The starting design is a 71-residue minibinder that rests a helix, parts of its strands and nearby loops against a bacterial protein containing the N-terminal domain of the ATP synthase F1 delta/epsilon subunit. All structures and outcomes here are model predictions, so experiments might show otherwise.

Target: MAVTFHLEILTPNGSELDEQVVSIVAPGELGYLGVLANHAPLITTLSIGDLKVTFEGNREKHYRITGGILKVARNEAVLLTESIEESGE

Starting design: DREDDREIWRLIYNKKDGVLYAFFRDIDDDDDDGDEDESYVKLSLKAFSDKLIRFILSVFSELGVEVEIID

Here is the predicted structure of the unmutated complex.
């Protein structure tokens, strides 16, 4: 059974994603960073790049983001970016 | 659980250098350390638009984080 955490992606226009997820791989300044359920508290900047979100059942979605901030705490992750679009696989 | 223990409690954004300082507090222990020993991270927001920066600060303020802007 996969352990999940709550991911919310916000832009100035509102909530773009609000889901329970298994993992994310985000474009950090020094390379990609991965977040799983129950990750320790973290705040970091993200670069422009690809965000991979893995849902239950090993389903993956890929997004393109324009940089921003990722904050992780209490089995929740909040990703703040100026824009986001799904990029296919 | 009701216990908060490794949370960001304060943000200081320095407009002159574009750096956001995010401070962590050890809520469960006595704080005998001096101010120089506070845990924090530095985040460069130089690549971000003013719109995104204001949005970021507003979101954290809504979450109860103390936010200060200095120049």
């Amino acid at each position: 059974m996969a352990v999940t955490f709550h991911l919310e992606i916000l832009t100035p226009n509102g909530s773009e994603l609000d889901e329970q997820v298994v993992s994310i791989v985000a474009p950090g300044e020094l390379g990609y960073l991965g977040v799983l359920a129950n990750h320790a508290p973290l705040i970091t900047t993200l670069s422009i790049g690809d965000l991979k979100v893995t849902f239950e059942g090993n389903r993956e979605k890929h997004y393109r983001i324009t940089g921003g901030i990722l904050k992780v705490a209490r089995n929740e992750a909040v990703l703040l970016t100026e824009s986001i679009e799904e990029s296919g696989e | 659980d009701r216990e908060d223990d490794r949370e960001i409690w304060r943000l200081i954004y320095n407009k002159k250098d574009g750096v956001l300082y995010a401070f962590f507090r050890d809520i469960d222990d006595d704080d005998d350390d001096g101010d120089e020993d506070e845990s924090y991270v530095k985040l460069s927001l130089k690549a971000f638009s003013d719109k995104l920066i204001r949005f970021i600060l507003s979101v954290f303020s809504e979450l109860g984080v103390e936010v200060e802007i200095i120049d």

The binder's helix covers target L10, P12, I69 and L80, while its strands meet target I43 through T45. Binder D4 and E7 form salt bridges in the region of target K71 and R74.

## Position 55

What does F to Y at position 55 do, where the binder's ring lies against target L10, T11, P12 and L80?

It is predicted to be severely damaging, so the start remains the baseline. The binder sits differently, and Y55 touches only target L10. The added hydroxyl may be hard to accommodate in this particular design.

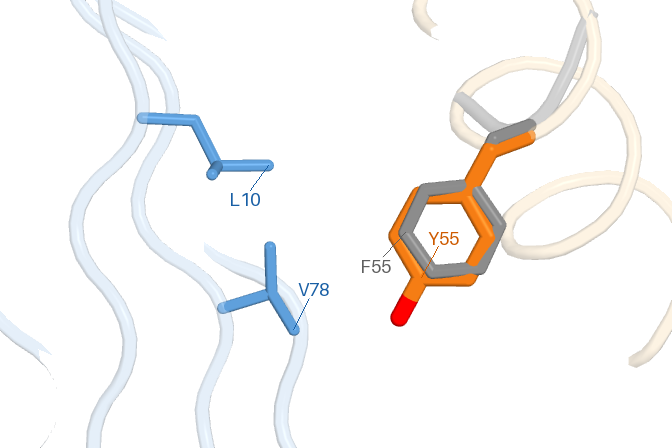
F to Y at position 55, with the old side chain gray, the new one orange and target L10 and V78 blue. Only one of the repeated predictions is pictured each time, with dashes for its possible hydrogen bonds; the text goes by what most predictions agree on, which may be fewer bonds.

## Position 45

How does L to E at position 45 fare, given that this loop leucine only grazes target T45 and I69?

The variant comes out far behind in the prediction. Binder E45 finds no lasting partner, and binder L43 trades packing against target T45 for a backbone hydrogen bond. A charge beside a nonpolar patch may be costly.

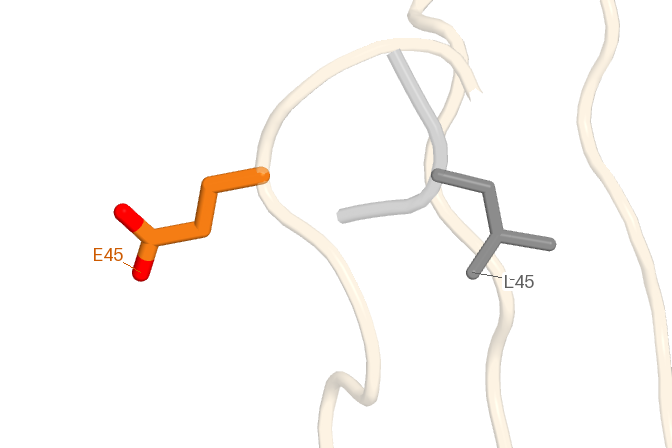
L to E at position 45 of the binder.

## Positions 8, 22 and 59

What follows from I to R at position 8, A to F at position 22 and V to I at position 59? Binder I8 and A22 touch target I43, and V59 touches target L80.

The combination is predicted to be damaging. F22 still meets target I43 and I59 adds target L10, but R8 sits near target R74, which loses its salt bridge to binder E7. Repulsion is a plausible cause, though no substitution is tested alone.

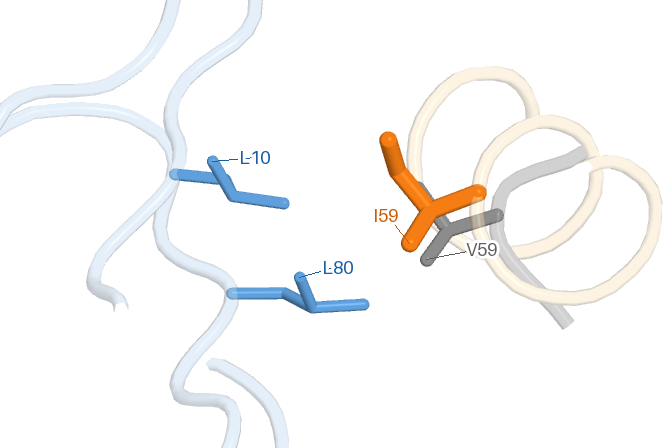
V to I at position 59, with target L10 and L80.

## Position 8

Does I to V at position 8 matter, shortening a strand residue that leans on target I43?

The prediction puts this variant far behind. In a changed pose, V8 touches target I43 and T44 and forms a backbone-to-backbone hydrogen bond with the former. Those contacts do not explain the loss, which may reflect the overall shift.

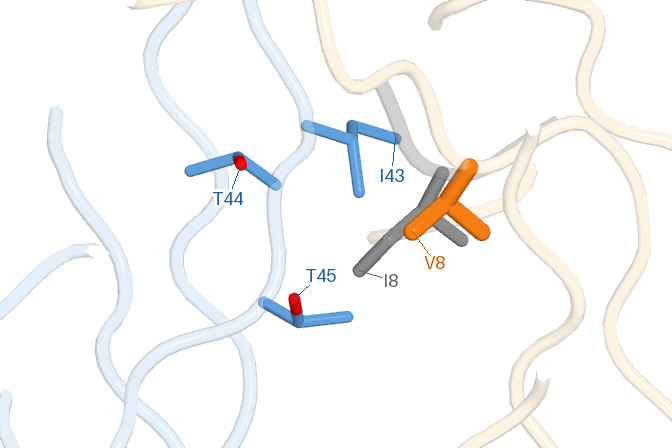
I to V at position 8, with target I43, T44 and T45.

## Positions 3 and 63

What comes of E to N at position 3 and L to K at position 63, loop and helix sites without steady target contact?

The pair comes out ahead in the prediction and becomes the baseline. N3 only brushes target P41, and K63 has no consistent partner here, so contacts leave the gain unexplained.

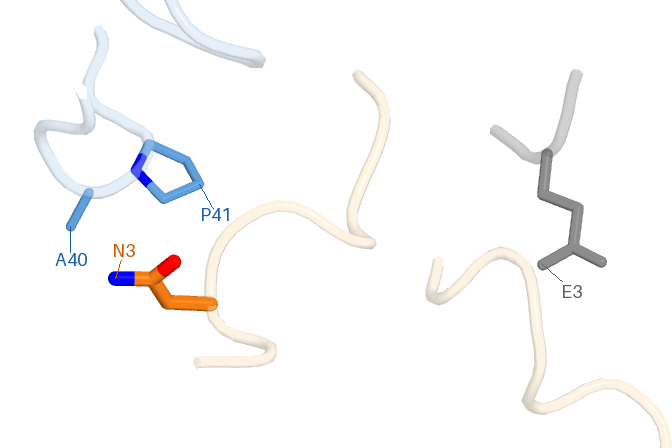
E to N at position 3, with target A40 and P41.

## Positions 52, 55 and 59

How does the helix take L to T at position 52, F to Y at position 55 and V to M at position 59? The old residues together cover target L10 through P12 and L80 through E82.

The set is predicted to be highly damaging. No reliable pose emerges, perhaps because so much of the helix's contact face changes at once.

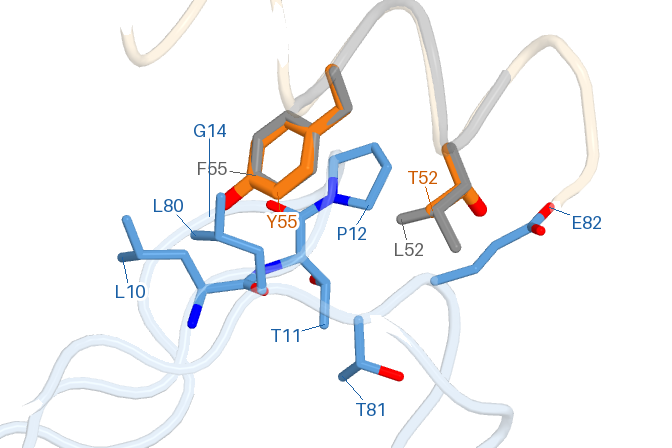
F to Y at position 55 and L to T at position 52, with target L10, P12, L80 and E82.

## Positions 43, 48 and 52

What about L to E at position 43, F to Y at position 48 and L to E at position 52? Binder L43 lies along target I43 through T45, F48 meets target T45, G68 and I69, and L52 meets target T81 and E82.

This variant falls far behind in the prediction and cannot be placed with confidence. Burying carboxylates, one near target E82, is probably unfavorable, but the individual effects cannot be separated.

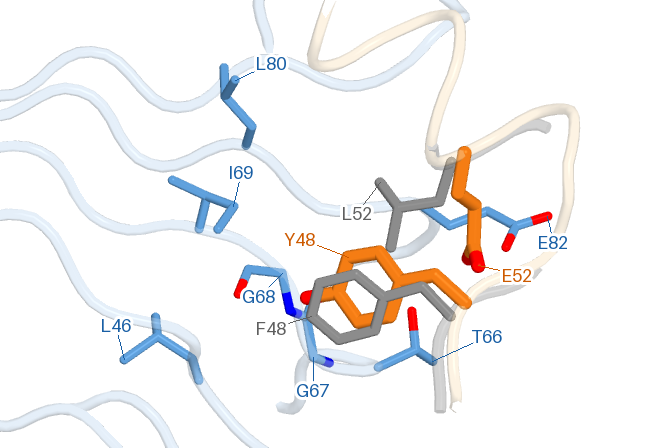
F to Y at position 48 and L to E at position 52, with target G68, I69, L80 and E82.

## Positions 3 and 7

What happens with N to L at position 3 and E to L at position 7, where N3 skims target P41 and E7 pairs with target R74?

The pair is predicted to be tolerated, and the baseline stays. L3 has no stable contact, while L7 settles against target P41. New nonpolar contact may offset the lost salt bridge.

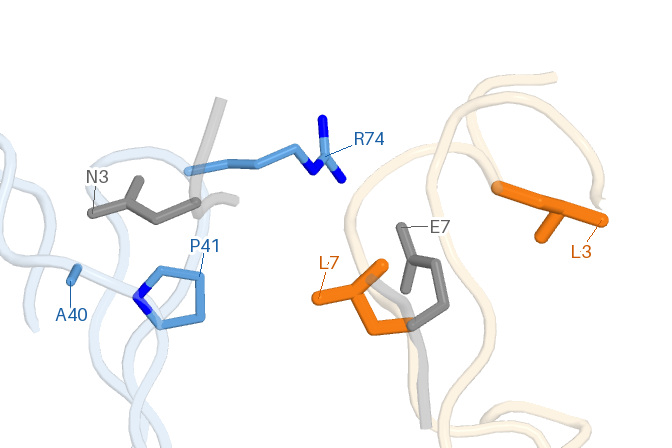
N to L at position 3 and E to L at position 7, with target A40, P41 and R74.

## Position 52

How does L to F at position 52 play out, at a helix site touching target T81 and E82?

It is predicted to be advantageous and joins the baseline. F52 keeps both partners and also reaches target G68 and L80, while several other contacts rearrange. The broad ring probably fills space beside the glycine, which has no side chain.

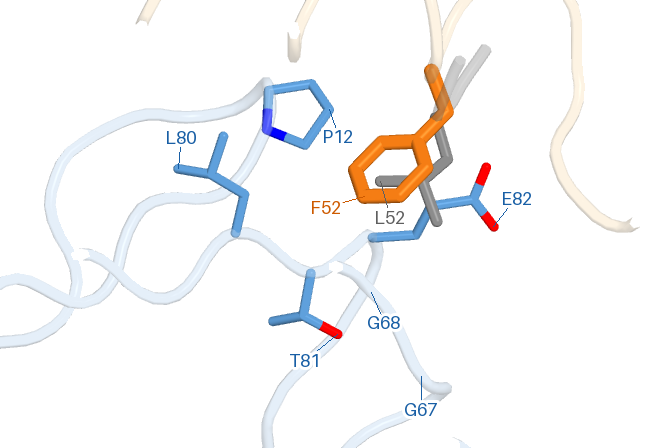
L to F at position 52, with target G68, L80, T81 and E82.

## Position 55

What is the effect of F to A at position 55, where the ring spans target L10, T11, P12 and L80?

Alanine comes out behind in the prediction. A55 holds none of those contacts, suggesting that a methyl group is too short to reach this largely nonpolar patch.

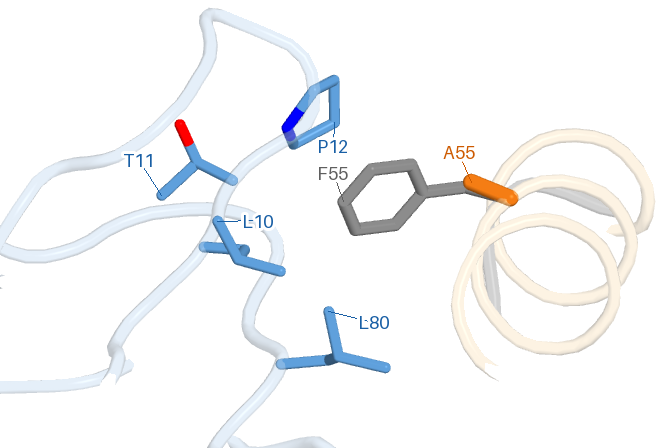
F to A at position 55, with target L10, T11, P12 and L80.

## Position 55 alongside F52

How does F to Y at position 55 fare in the present baseline, where F55 still covers target L10, T11, P12 and L80?

This time it is predicted to be tolerated, though it is not kept. Y55 touches target T11 and P12 and hydrogen-bonds to the T11 backbone, which may compensate for losing L10 and L80. Tyrosine's effect apparently depends on the surrounding binder sequence.

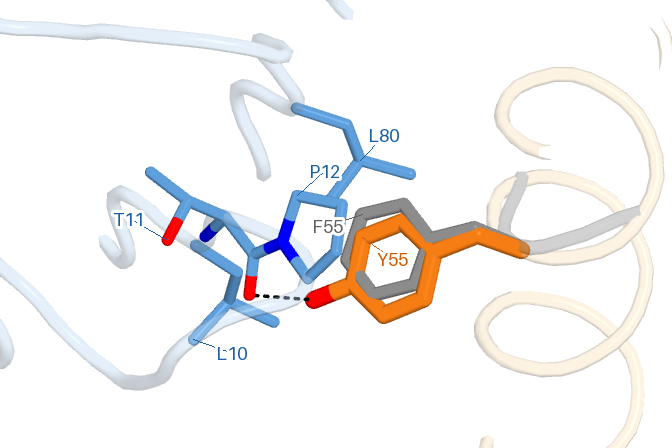
F to Y at position 55, with target L10, T11, P12 and L80.

## Positions 8, 17 and 59

What results from I to L at position 8, D to K at position 17 and V to T at position 59? Binder I8 touches target I43 and K71, D17 has no regular partner, and V59 touches target L10 and L80.

The variant comes out ahead in the prediction, and all three substitutions enter the baseline. L8 retains target K71, T59 retains target L80, and K17 stays unengaged. Binder F24 and V41 gain target I43, and binder E7 switches its salt bridge from target R74 to K71. The strands may sit better, but no single substitution can be credited.

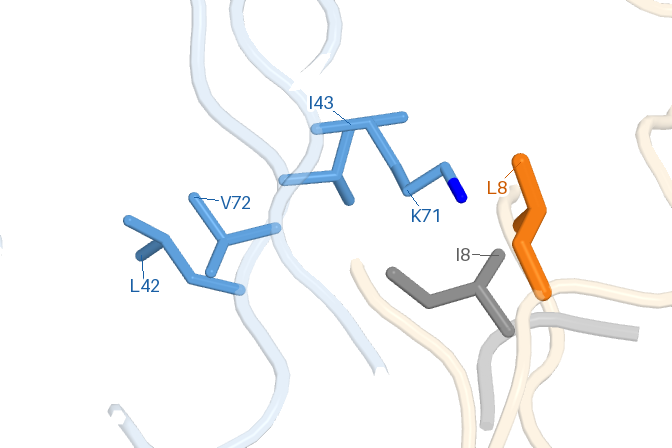
I to L at position 8, with target L42, I43, K71 and V72.

## Position 8

What does L to P at position 8 do to a strand residue resting on target K71?

Proline is predicted to be damaging. P8 still meets target K71, but binder I27 loses target R74. Proline lacks a backbone NH and restricts the chain, so it may distort the strand.

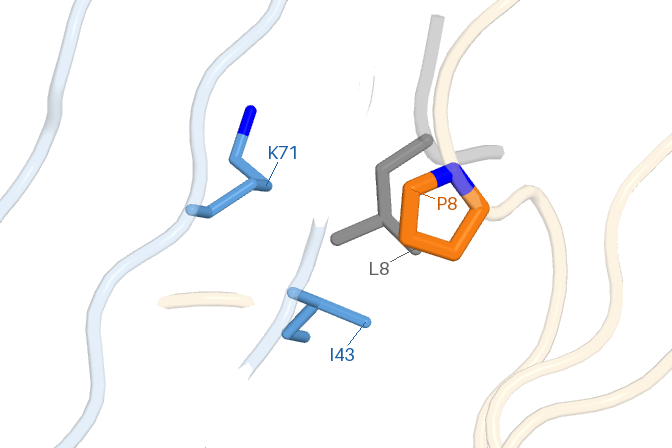
L to P at position 8, with target I43 and K71.

## Positions 4 and 5

How does the loop respond to D to R at position 4 and D to G at position 5? D4 lightly touches target N38, A40, P41 and R74, and D5 has a backbone hydrogen bond with that arginine.

The prediction comes out about level, leaving the baseline unchanged. R4 has no persistent contact and G5 only grazes target R74, so these loop contacts seem to contribute little.

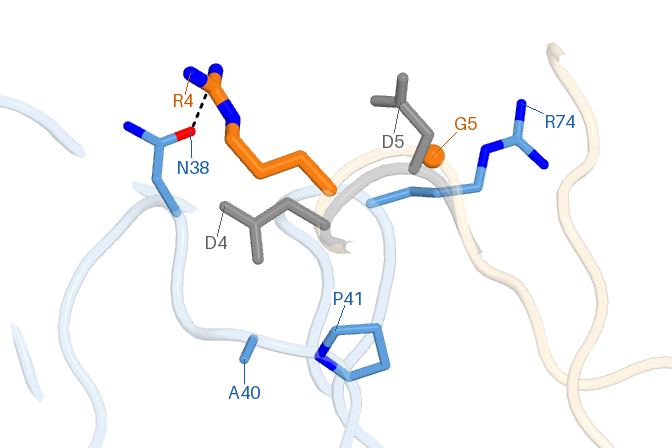
D to R at position 4 and D to G at position 5, with target N38, A40, P41 and R74.

## Positions 6, 43 and 55

What about R to L at position 6, L to F at position 43 and F to D at position 55? Binder R6 skims target P41, A73 and R74, L43 covers target I43 through T45 and I69, and F55 covers target L10 through P12 and L80.

Together they are predicted to be severely damaging, and no dependable pose results. Aspartate probably suits the nonpolar patch poorly, and binder F43 may crowd its site, though neither is isolated.

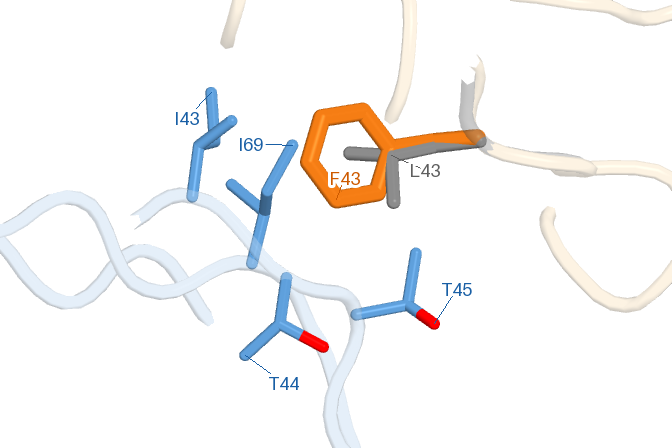
L to F at position 43, with target I43, T44, T45 and I69.

## Position 43

Does L to I at position 43 make a difference, given the leucine's contacts with target I43, T44, T45 and I69?

Isoleucine is predicted to be tolerated but is not carried forward. It touches only target I43, suggesting that this hydrophobic contact may be enough here.

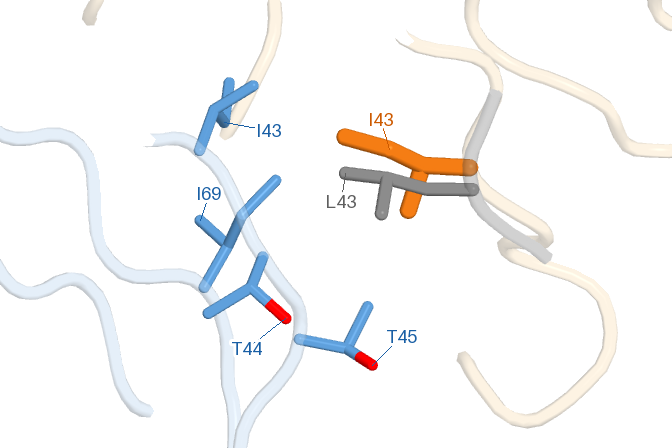
L to I at position 43, with target I43, T44, T45 and I69.

## Position 5

What does D to G at position 5 do alone, where D5 has a backbone hydrogen bond with target R74?

The variant roughly ties in the prediction, so the baseline stands. G5 keeps only faint contact with target R74, again implying that the bond is dispensable.

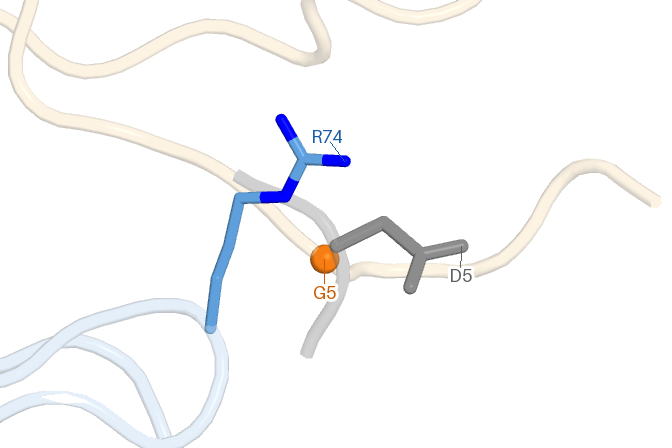
D to G at position 5, with target R74.

## Positions 48, 55 and 63

What follows from F to T at position 48, F to A at position 55 and K to S at position 63? Binder F48 meets target T45 and G68, and F55 covers target L10 through P12 and L80. K63 now forms a salt bridge with target E8 and leans on target V78.

The variant lands far behind in the prediction, with no trustworthy placement. Shrinking all three side chains probably removes too much contact surface.

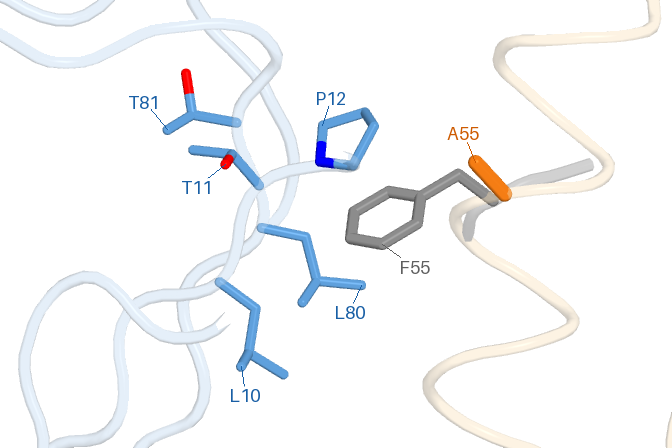
F to A at position 55, with target L10, T11, P12, L80 and T81.

## Position 59

How does T to S at position 59 fare, where threonine sits against target L80?

Serine is predicted to be tolerated, and the baseline keeps threonine. S59 still reaches target L80, so the missing methyl group appears unimportant.

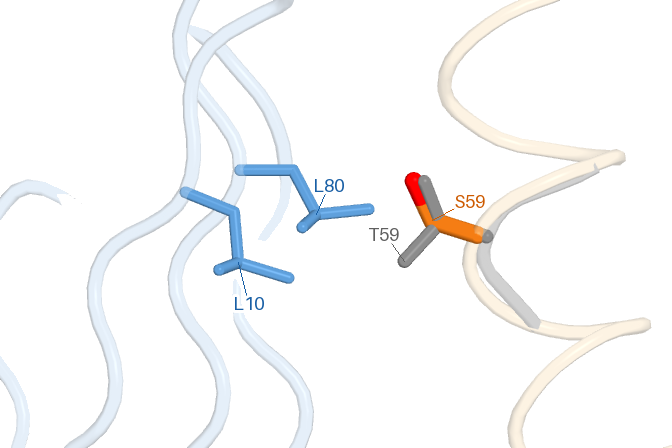
T to S at position 59, with target L10 and L80.

## What the predictions favor

The best design carries N3, L8, K17, F52, T59 and K63. It comes out far ahead of the start in the prediction, with a confidently modelled interface.

Best design: DRNDDRELWRLIYNKKKGVLYAFFRDIDDDDDDGDEDESYVKLSLKAFSDKFIRFILSTFSEKGVEVEIID

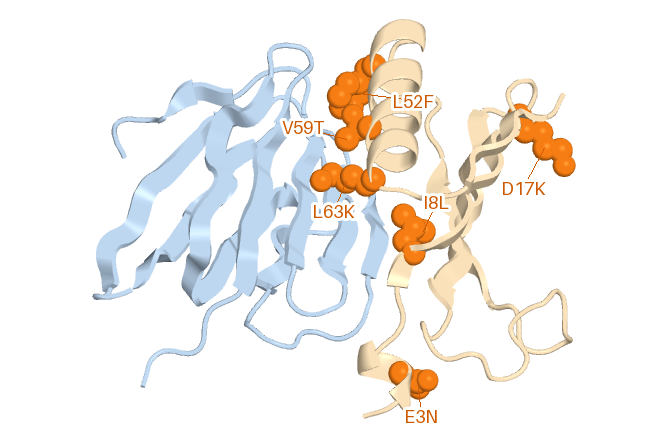
The whole final complex, with the target pale blue, the binder pale orange and side chains that differ from the start as orange spheres.

The predictions favor aromatic rings on the binder's helix, with F52 over target G68 and L80 through E82, and F55 over target L10 through P12 and L80. Binder I56 and F60 extend this nonpolar face, and F48 covers target T45 and G68. Leucine or isoleucine suits binder position 43, against target I43. Binder position 8 carries leucine and position 59 accepts threonine or serine. Binder E7 and K63 pair with target K71 and E8, though neither bridge is shown to be essential, and positions 3 through 5 are permissive.

The predictions disfavor alanine at binder position 55, valine or proline at 8, and glutamate at 45, while tyrosine at 55 depends on context. Combined variants also caution, less directly, against acidic residues at 43, 52 and 55, and against arginine at position 8 beside target R74.